# Changes to a minibinder against a DUF4364 domain-containing protein

The binder covered a largely helical surface of its target, a DUF4364 domain-containing protein from Eubacteriales. Two target helices and the loop between them formed most of this surface, presenting aromatic and aliphatic side chains alongside several acidic ones. The binder was a 68-residue minibinder with three helices.

Target sequence: MGLIMSSPIGSKNNVKIFVLYLLENINYPLDYCSINDIVMQTDYVMYLDFAESFIEMLDGGLISSFESGGTTYYEVTEKGRCVAQELNSDVLSSILDKSLAAALRYLDFSRRKIVAHCEISGRDDGRYDVICEITEKKQLIFRTLLTVDSEDRAKRMKENFDDRPEVIYRGVTALLAGNMNYLF

Starting binder sequence: DVPLSANALNYFRFNRGRSQKEWAALFRADLKRLRPYVERAGGSPALKRLMLSFISEYEEIAERLMAQ

The predicted pose of the binder on its target:
């Protein structure tokens, strides 16, 4: 039952095309952890599908590796580019465009050494405090406290913050600066 | 509360209709299947070591969640 998994993007072949497209359009060698993080930020690919597909792409010569400064980097090969270019689906193209934008935002966030986390704390009155924080270069730049009456709602808020802290940070910042059009 | 890595959280999001113990057990089962695949795969020894270290970390997280 739980051994059968599927990503919203579909088959493992679609996962490979998705990853190759992202890497080709980023057009910059990345280490494994960066690639993993970028792909996971898209919500279209499940981790185990990515892990298996990455190995298969390396074994099949669609991605190659090289060492620099003690770190292994990966890049798309010419064979991998040919495979990625076989994609001819408007739906997949839309997913890829949104995913590339999210990947570039994530890379920008990571380059600034921004760390985000969110905790849930139960109150004596039975409600829940959702505390989200962001630090940049070890200095606190964002902190919110929101009280909700549902543990499930608190968990969903924490999940959303942990997944997309940069989006939440920009939204709150824009609204506090008076840009109400950000919501529209 | 057991802290979740980004990859464990990703797995949970695709299993939202299940209890914590259920998705943790499924995650552990899927990781057990993935581990020998990584061990048998070609590719660099450095990548294998990195992926196996992540798998071990995630198996520990799953076990802790099932124990709660």
């Amino acid at each position: 039952m739980g051994l059968i998994m599927s990503s919203p993007i579909g088959s493992k072949n679609n996962v490979k095309i998705f990853v190759l497209y992202l890497l080709e359009n980023i057009n910059y060698p990345l280490d494994y952890c960066s690639i993993n993080d970028i792909v996971m930020q898209t919500d279209y690919v499940m981790y185990l599908d990515f892990a298996e597909s990455f190995i298969e792409m390396l074994d099949g010569g669609l991605i190659s590796s090289f060492e620099s400064g003690g770190t292994t980097y990966y890049e798309v090969t010419e064979k991998g580019r040919c495979v990625a270019q076989e994609l001819n689906s408007d739906v997949l193209s839309s997913i890829l465009d949104k995913s590339l934008a999210a990947a570039l935002r994530y890379l920008d966030f990571s380059r600034r050494k921004i760390v985000a986390h969110c905790e849930i704390s139960g109150r004596d009155d039975g409600r829940y405090d959702v505390i989200c924080e962001i630090t940049e270069k070890k200095q606190l730049i964002f902190r919110t406290l929101l009280t909700v009456d549902s543990e499930d709602r608190a968990k969903r808020m924490k999940e959303n913050f942990d997944d997309r802290p940069e989006v939440i940070y920009r939204g709150v910042t824009a609204l506090l600066a008076g840009n109400m059009n950000y919501l529209f | 509360d057991v802290p979740l890595s980004a990859n464990a959280l990703n797995y949970f999001r695709f299993n939202r209709g299940r209890s914590q113990k259920e998705w943790a057990a499924l995650f552990r089962a899927d990781l057990k299947r993935l581990r020998p695949y990584v061990e048998r795969a070609g590719g660099s020894p450095a990548l294998k070591r990195l992926m196996l270290s992540f798998i071990s970390e995630y198996e520990e997280i799953a076990e802790r969640l099932m124990a709660q």

All structures and outcomes here were computed by prediction, not measured in an assay. Each step altered the incumbent, meaning the best design up to that point, and was compared with it. Target residues are always labelled as such, and all others belong to the binder.

## Step 1: R13→N/F14→K/G42→R

In helix 1, R13 formed salt bridges with target D43 and D163, while F14 lay against target P8, V45 and M46. The backbone of loop residue G42 hydrogen-bonded to target D59. Together, the changes seemed to diminish predicted affinity, and the starting design stayed.

The variant could not be placed reliably on the target. Losing the salt bridges or putting a charge in a nonpolar patch could have hurt, but the changes were not separated.

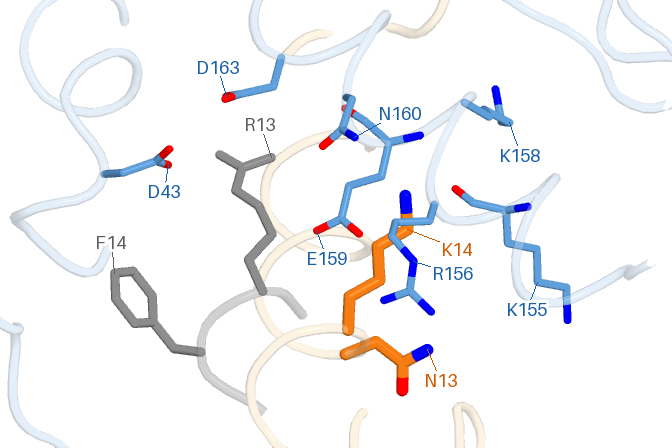
F14→K and R13→N, laid onto the earlier pose near target D43, E159 and D163, with old side chains gray, new ones orange and target residues blue. Dashes in these pictures mark polar contacts in a single prediction; the text follows the consensus of the predictions, so the two can differ.

## Step 2: F14→I

Isoleucine replaced the ring that rested on target P8, V45 and M46. Carrying F14→I, the binder was predicted to bind worse than the incumbent.

No dependable pose emerged. Isoleucine is still hydrophobic, which suggests that the patch needed the reach or flat shape of the ring.

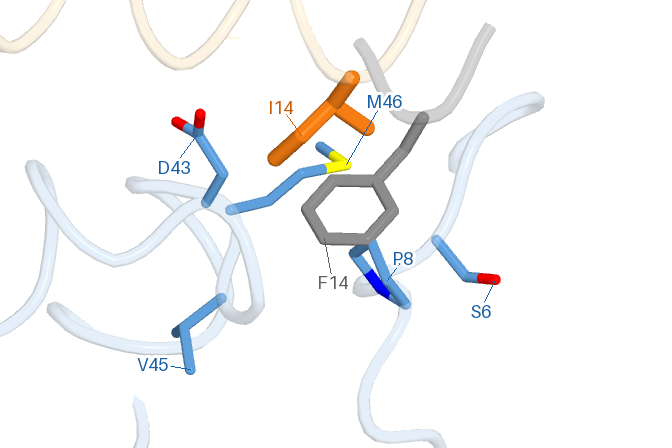
F14→I beside target P8, V45 and M46.

## Step 3: L26→P

L26, in helix 2, had no consistent contact with the target. The L26→P mutant was expected to bind less avidly than the incumbent.

Its placement was uncertain. Proline lacks the backbone amide hydrogen that a helix uses for hydrogen bonding, so it probably distorted a helix that carried several interface residues.

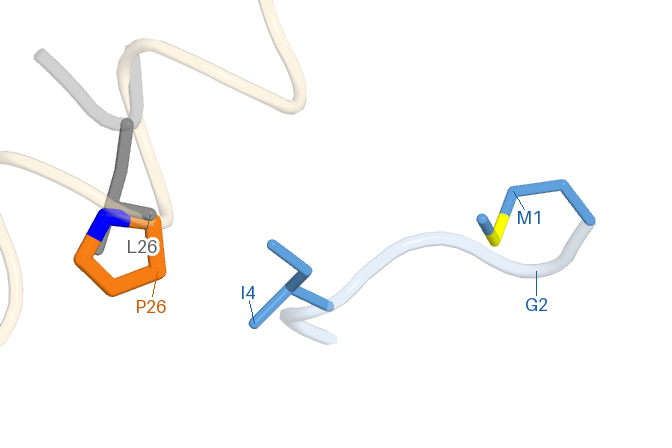
L26→P with target M1, G2 and I4.

## Step 4: F14→Y/R16→H/L50→V

F14 touched target P8, V45 and M46, loop residue R16 had no regular partner, and L50 in helix 3 leaned on target Y32. The changes rendered the binder neither more nor less potent in predicted binding and were not kept.

The binder shifted on the target. V50 still met target Y32, but Y14 and H16 made no lasting contact. N7 lost its hydrogen bond to target N36, and N10 let go of target M40 and V45. New packing may have compensated, with W23 and F27 against target M5 and L31 against target Y47.

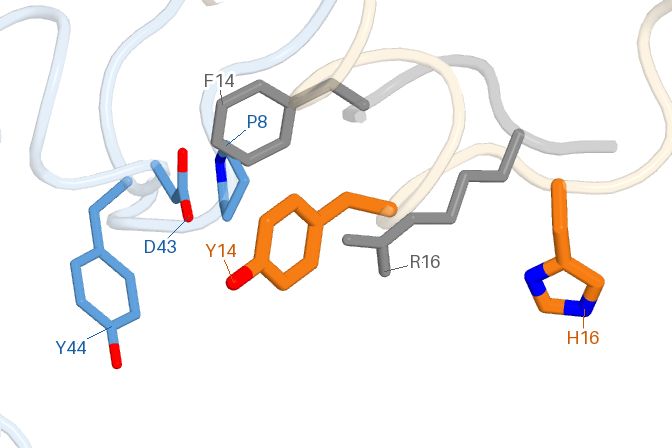
F14→Y and R16→H near target P8, D43 and Y44, with the old binder laid onto the new pose.

## Step 5: G42→H

Histidine replaced the loop glycine whose backbone bonded to target D59. G42→H seemed to leave computed affinity intact, so the incumbent stayed.

H42 made the same hydrogen bond. A backbone contact needs no particular side chain, which may explain the tolerance.

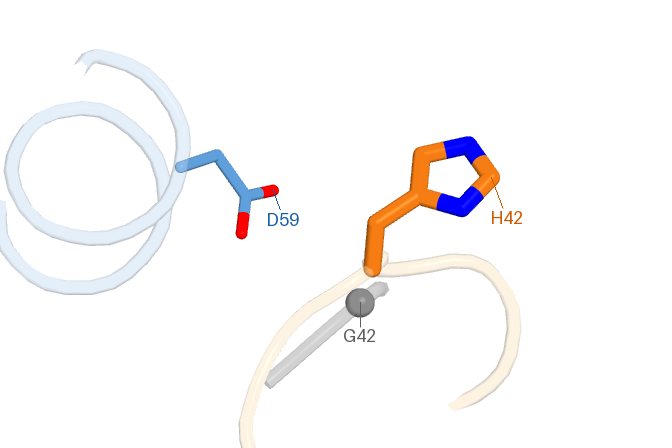
G42→H next to target D59.

## Step 6: D30→E

D30, in helix 2, sat against target L48. With glutamate there, the binder bound worse than the incumbent in the prediction.

The new contacts could not be read with confidence. Since the charge was unchanged, the longer side chain may have fitted poorly.

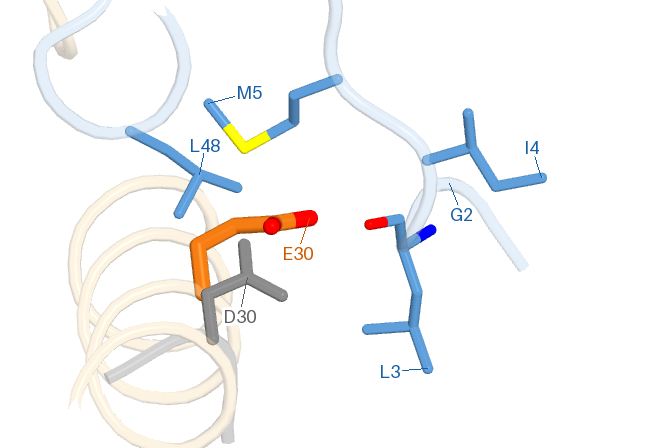
D30→E near target M5 and L48.

## Step 7: R33→N

R33, in helix 2, formed a salt bridge with target E52. The R33→N mutant was predicted to hold the target less avidly than the incumbent.

It had no well-defined pose. Asparagine is short and neutral, so loss of the charge pair was a likely cause, perhaps along with its weaker preference for helices.

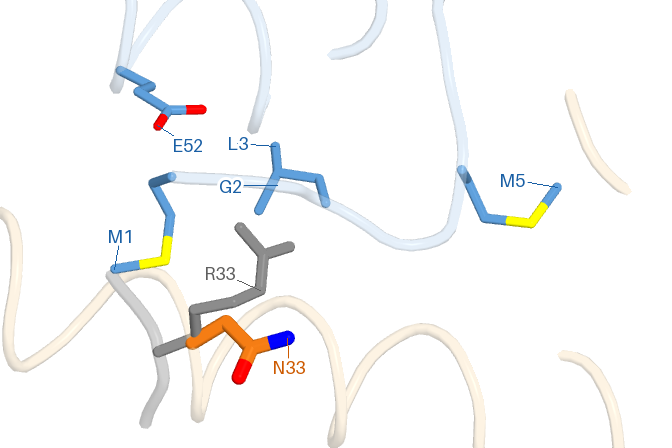
R33→N near target M5 and E52.

## Step 8: D30→N

The aspartate against target L48 became an amide of similar size. D30→N rendered the binder less potent in modelled binding.

The pose was again unresolved. Glutamate had kept the charge and asparagine the size, so the position appeared to favor both together, for reasons that contact with a leucine did not explain.

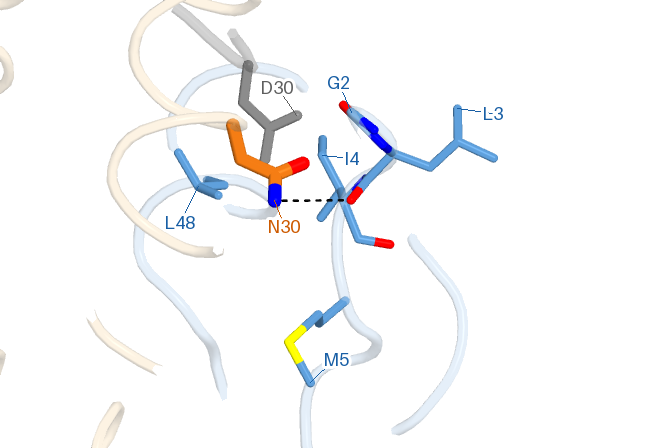
D30→N with target I4, M5 and L48.

## Step 9: L31→V

L31, in helix 2, only grazed target Y47 and L48. L31→V appeared to lower predicted affinity, leaving the starting design as the incumbent.

No trustworthy complex was obtained. Valine is shorter and branches close to the backbone, so it may have weakened the helix or the binder's own packing.

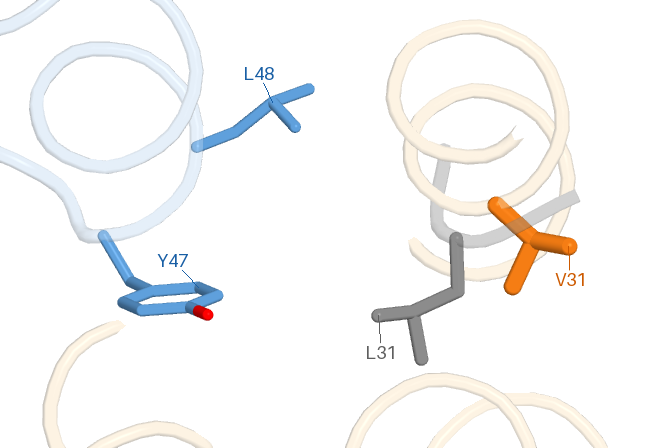
L31→V beside target Y47 and L48.

## Step 10: Y58→D

Y58, in helix 3, rested against target Y47. Carrying Y58→D, the binder was predicted to bind far better than the incumbent, and it took over that role.

D58 hardly reached target Y47, and the backbone bond from G42 to target D59 disappeared. These contacts did not explain the gain. One possibility is that the bulky tyrosine had crowded target Y47, and a smaller residue let the surfaces settle together.

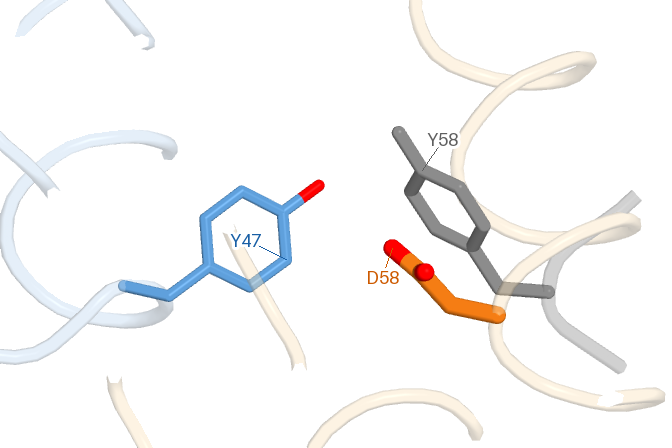
Y58→D beside target Y47.

## Step 11: N7→D

N7, in helix 1, hydrogen-bonded to target N36 and lay against target Y47. The N7→D mutant was expected to bind far less avidly than the incumbent and was dropped.

D7 kept both contacts, and A6 even gained one with target M40, so lost contacts were not the explanation. A carboxylate may have been costly to bury here, especially against an already acidic surface.

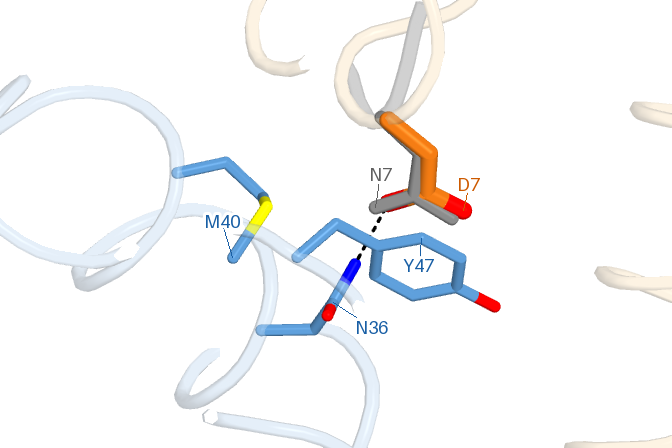
N7→D among target N36, M40 and Y47.

## Step 12: G42→Q

By now, G42 only brushed target D59. G42→Q rendered the binder more potent in predicted binding and was carried forward with Y58→D.

Q42 made equally little contact with target D59, while elsewhere N15 came to rest on target M5. The cause was unclear. Glutamine may have favored a useful loop shape, but histidine had brought no gain in the starting design, so simply replacing glycine was not evidently enough.

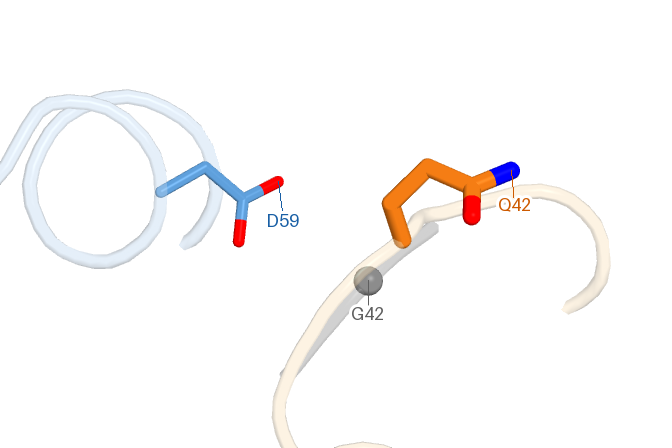
G42→Q next to target D59.

## Step 13: L34→E/Q42→M/L50→M

L34, in helix 2, nestled against target Y47, L48 and A51. Q42 skimmed target D59, and L50 touched target Y32. The combination seemed to diminish computed affinity sharply and was discarded.

The variant found no convincing pose. L34→E was the most plausible cause, since it put a charge against a nonpolar patch, although neither methionine could be ruled out.

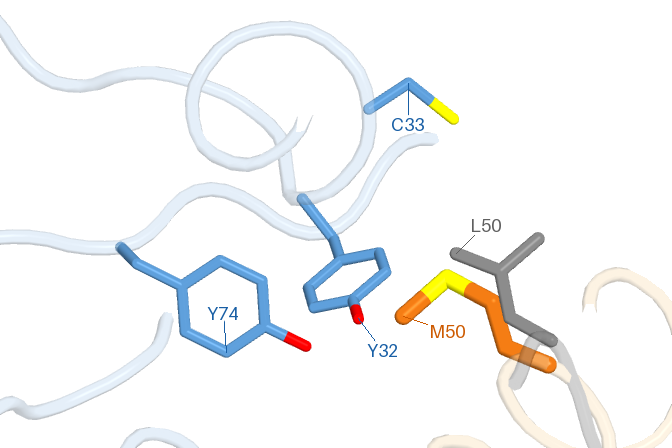
L50→M, laid onto the earlier pose near target Y32, C33 and Y74.

## Step 14: L9→R/Q42→H/L47→F

L9 in helix 1 touched target D163, Q42 lay at the edge of target D59, and L47 in helix 3 met target Y32 and F54. With these changes, the binder was modelled as binding worse than the incumbent.

Each new residue nevertheless gained contacts. R9 formed a salt bridge with target D163, H42 pressed against target D59 and bonded to it through the backbone, and F47 additionally reached target I55 and L58. Elsewhere, Y11 parted from target Y47, N15 from target M5 and A41 from target I55. The local gains may have come at the expense of the overall fit.

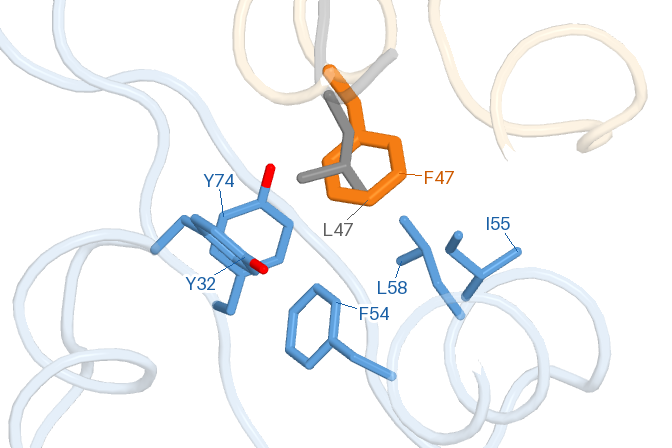
L47→F among target Y32, F54, I55, L58 and Y74.

## Step 15: Y11→R/L34→M/L50→Y

Y11 in helix 1 lay on target M46 and Y47, L34 on target Y47, L48 and A51, and L50 on target Y32. The triple mutant was predicted to bind much less avidly than the incumbent and was set aside.

R11 lost target M46, M34 lost target A51, and Y50 left target Y32 for a glancing contact with target G70, T71 and T72. Y37 also lost its hydrogen bond to target E56, and N15 and V38 lost their packing. New contacts from A6, N10 and F27 apparently did not compensate. A poorer nonpolar fit was a likely cause, though no single change could be blamed.

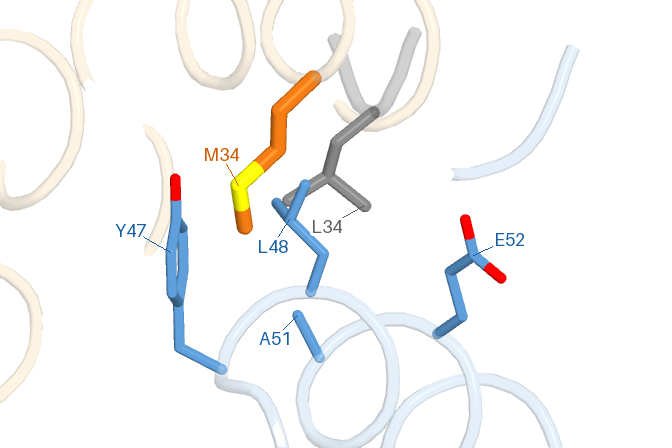
L34→M near target Y47, L48, A51 and E52.

## Step 16: F12→R/R13→Y/G43→I

F12, in helix 1, leaned on target R156 and E159. R13 bonded to the backbone of target M40 and paired with target D163, but also sat near the like charge of target R164. Loop residue G43 scarcely met target D59. The changes rendered the binder more potent in computed binding, and this variant became the incumbent.

R12 had no settled contact, Y13 lay against target D43, and I43 reached target I55. N10 gained a hydrogen bond to the backbone of target M40, Y11 moved from target Y47 to target L48, and F27 met target Y47. N15 and V38 lost their packing. Relief of charge repulsion and the new hydrophobic contact from the loop could both have helped, but neither was tested alone.

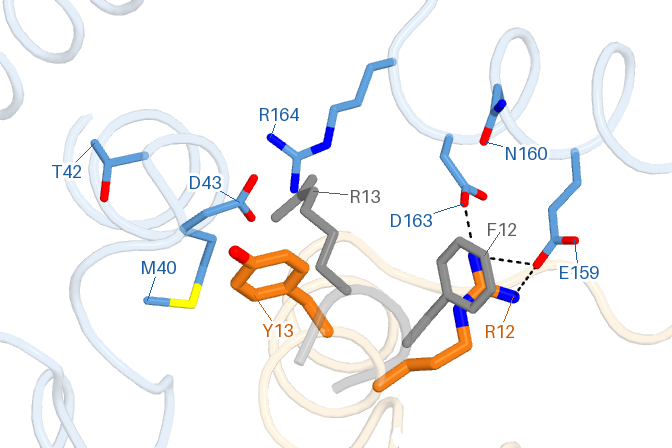
R13→Y and F12→R near target M40, D43, E159, D163 and R164.

## Step 17: L9→K

In this incumbent, L9 had no persistent contact with the target. L9→K seemed to leave predicted affinity unchanged and was not adopted.

K9 lay against target D163 and formed a salt bridge with it. Exposed charge pairs compete with water and restrict flexible side chains, which may be why this one added no clear benefit.

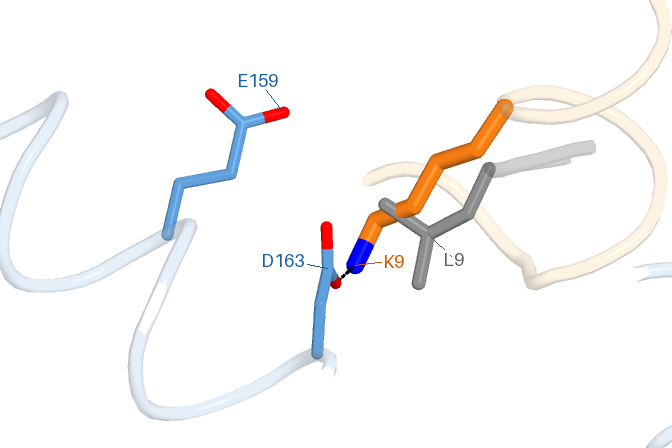
L9→K near target E159 and D163.

## The final design and what the target favors

The best design came from step 16 and carried F12→R/R13→Y/G42→Q/G43→I/Y58→D. It was predicted to bind far better than the starting design, with a confidently modelled interface.

Final binder sequence: DVPLSANALNYRYFNRGRSQKEWAALFRADLKRLRPYVERAQISPALKRLMLSFISEDEEIAERLMAQ

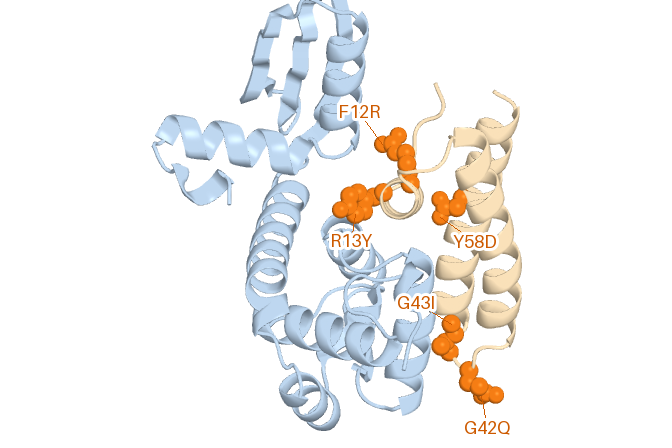
The whole final complex, with the target pale blue, the binder pale orange and side chains that differ from the start as orange spheres.

In helix 1, the predictions favored neutral hydrogen-bonding groups next to aromatic rings. N7 bonded to target N36, and N10 to the backbone of target M40, V45 and Y47. Y11 covered target M46 and L48, Y13 met target D43, and F14 lay along the target loop from D43 to M46.

The rest of the favored interface was mostly hydrophobic. F27 and L34 met target Y47, with L34 also covering target L48 and A51. Y37, A41, I43 and M51 gathered around target I55, and Y37 added a hydrogen bond to target E56. L47, L50, M51 and F54 of the binder clustered on target Y32. Among the polar choices, the predictions preferred aspartate at binder position 30, arginine at 33, glutamine at 42 and, most strongly, aspartate over tyrosine at 58.

The predictions disfavored aspartate at binder position 7, isoleucine at 14, proline at 26 and valine at 31. Charged residues at 11, 14 or 34 and larger rings at 47 or 50 also appeared in poorer variants, though only alongside other changes. An added salt bridge to target D163 brought no predicted gain, and extra contacts alone were an unreliable guide to a better design.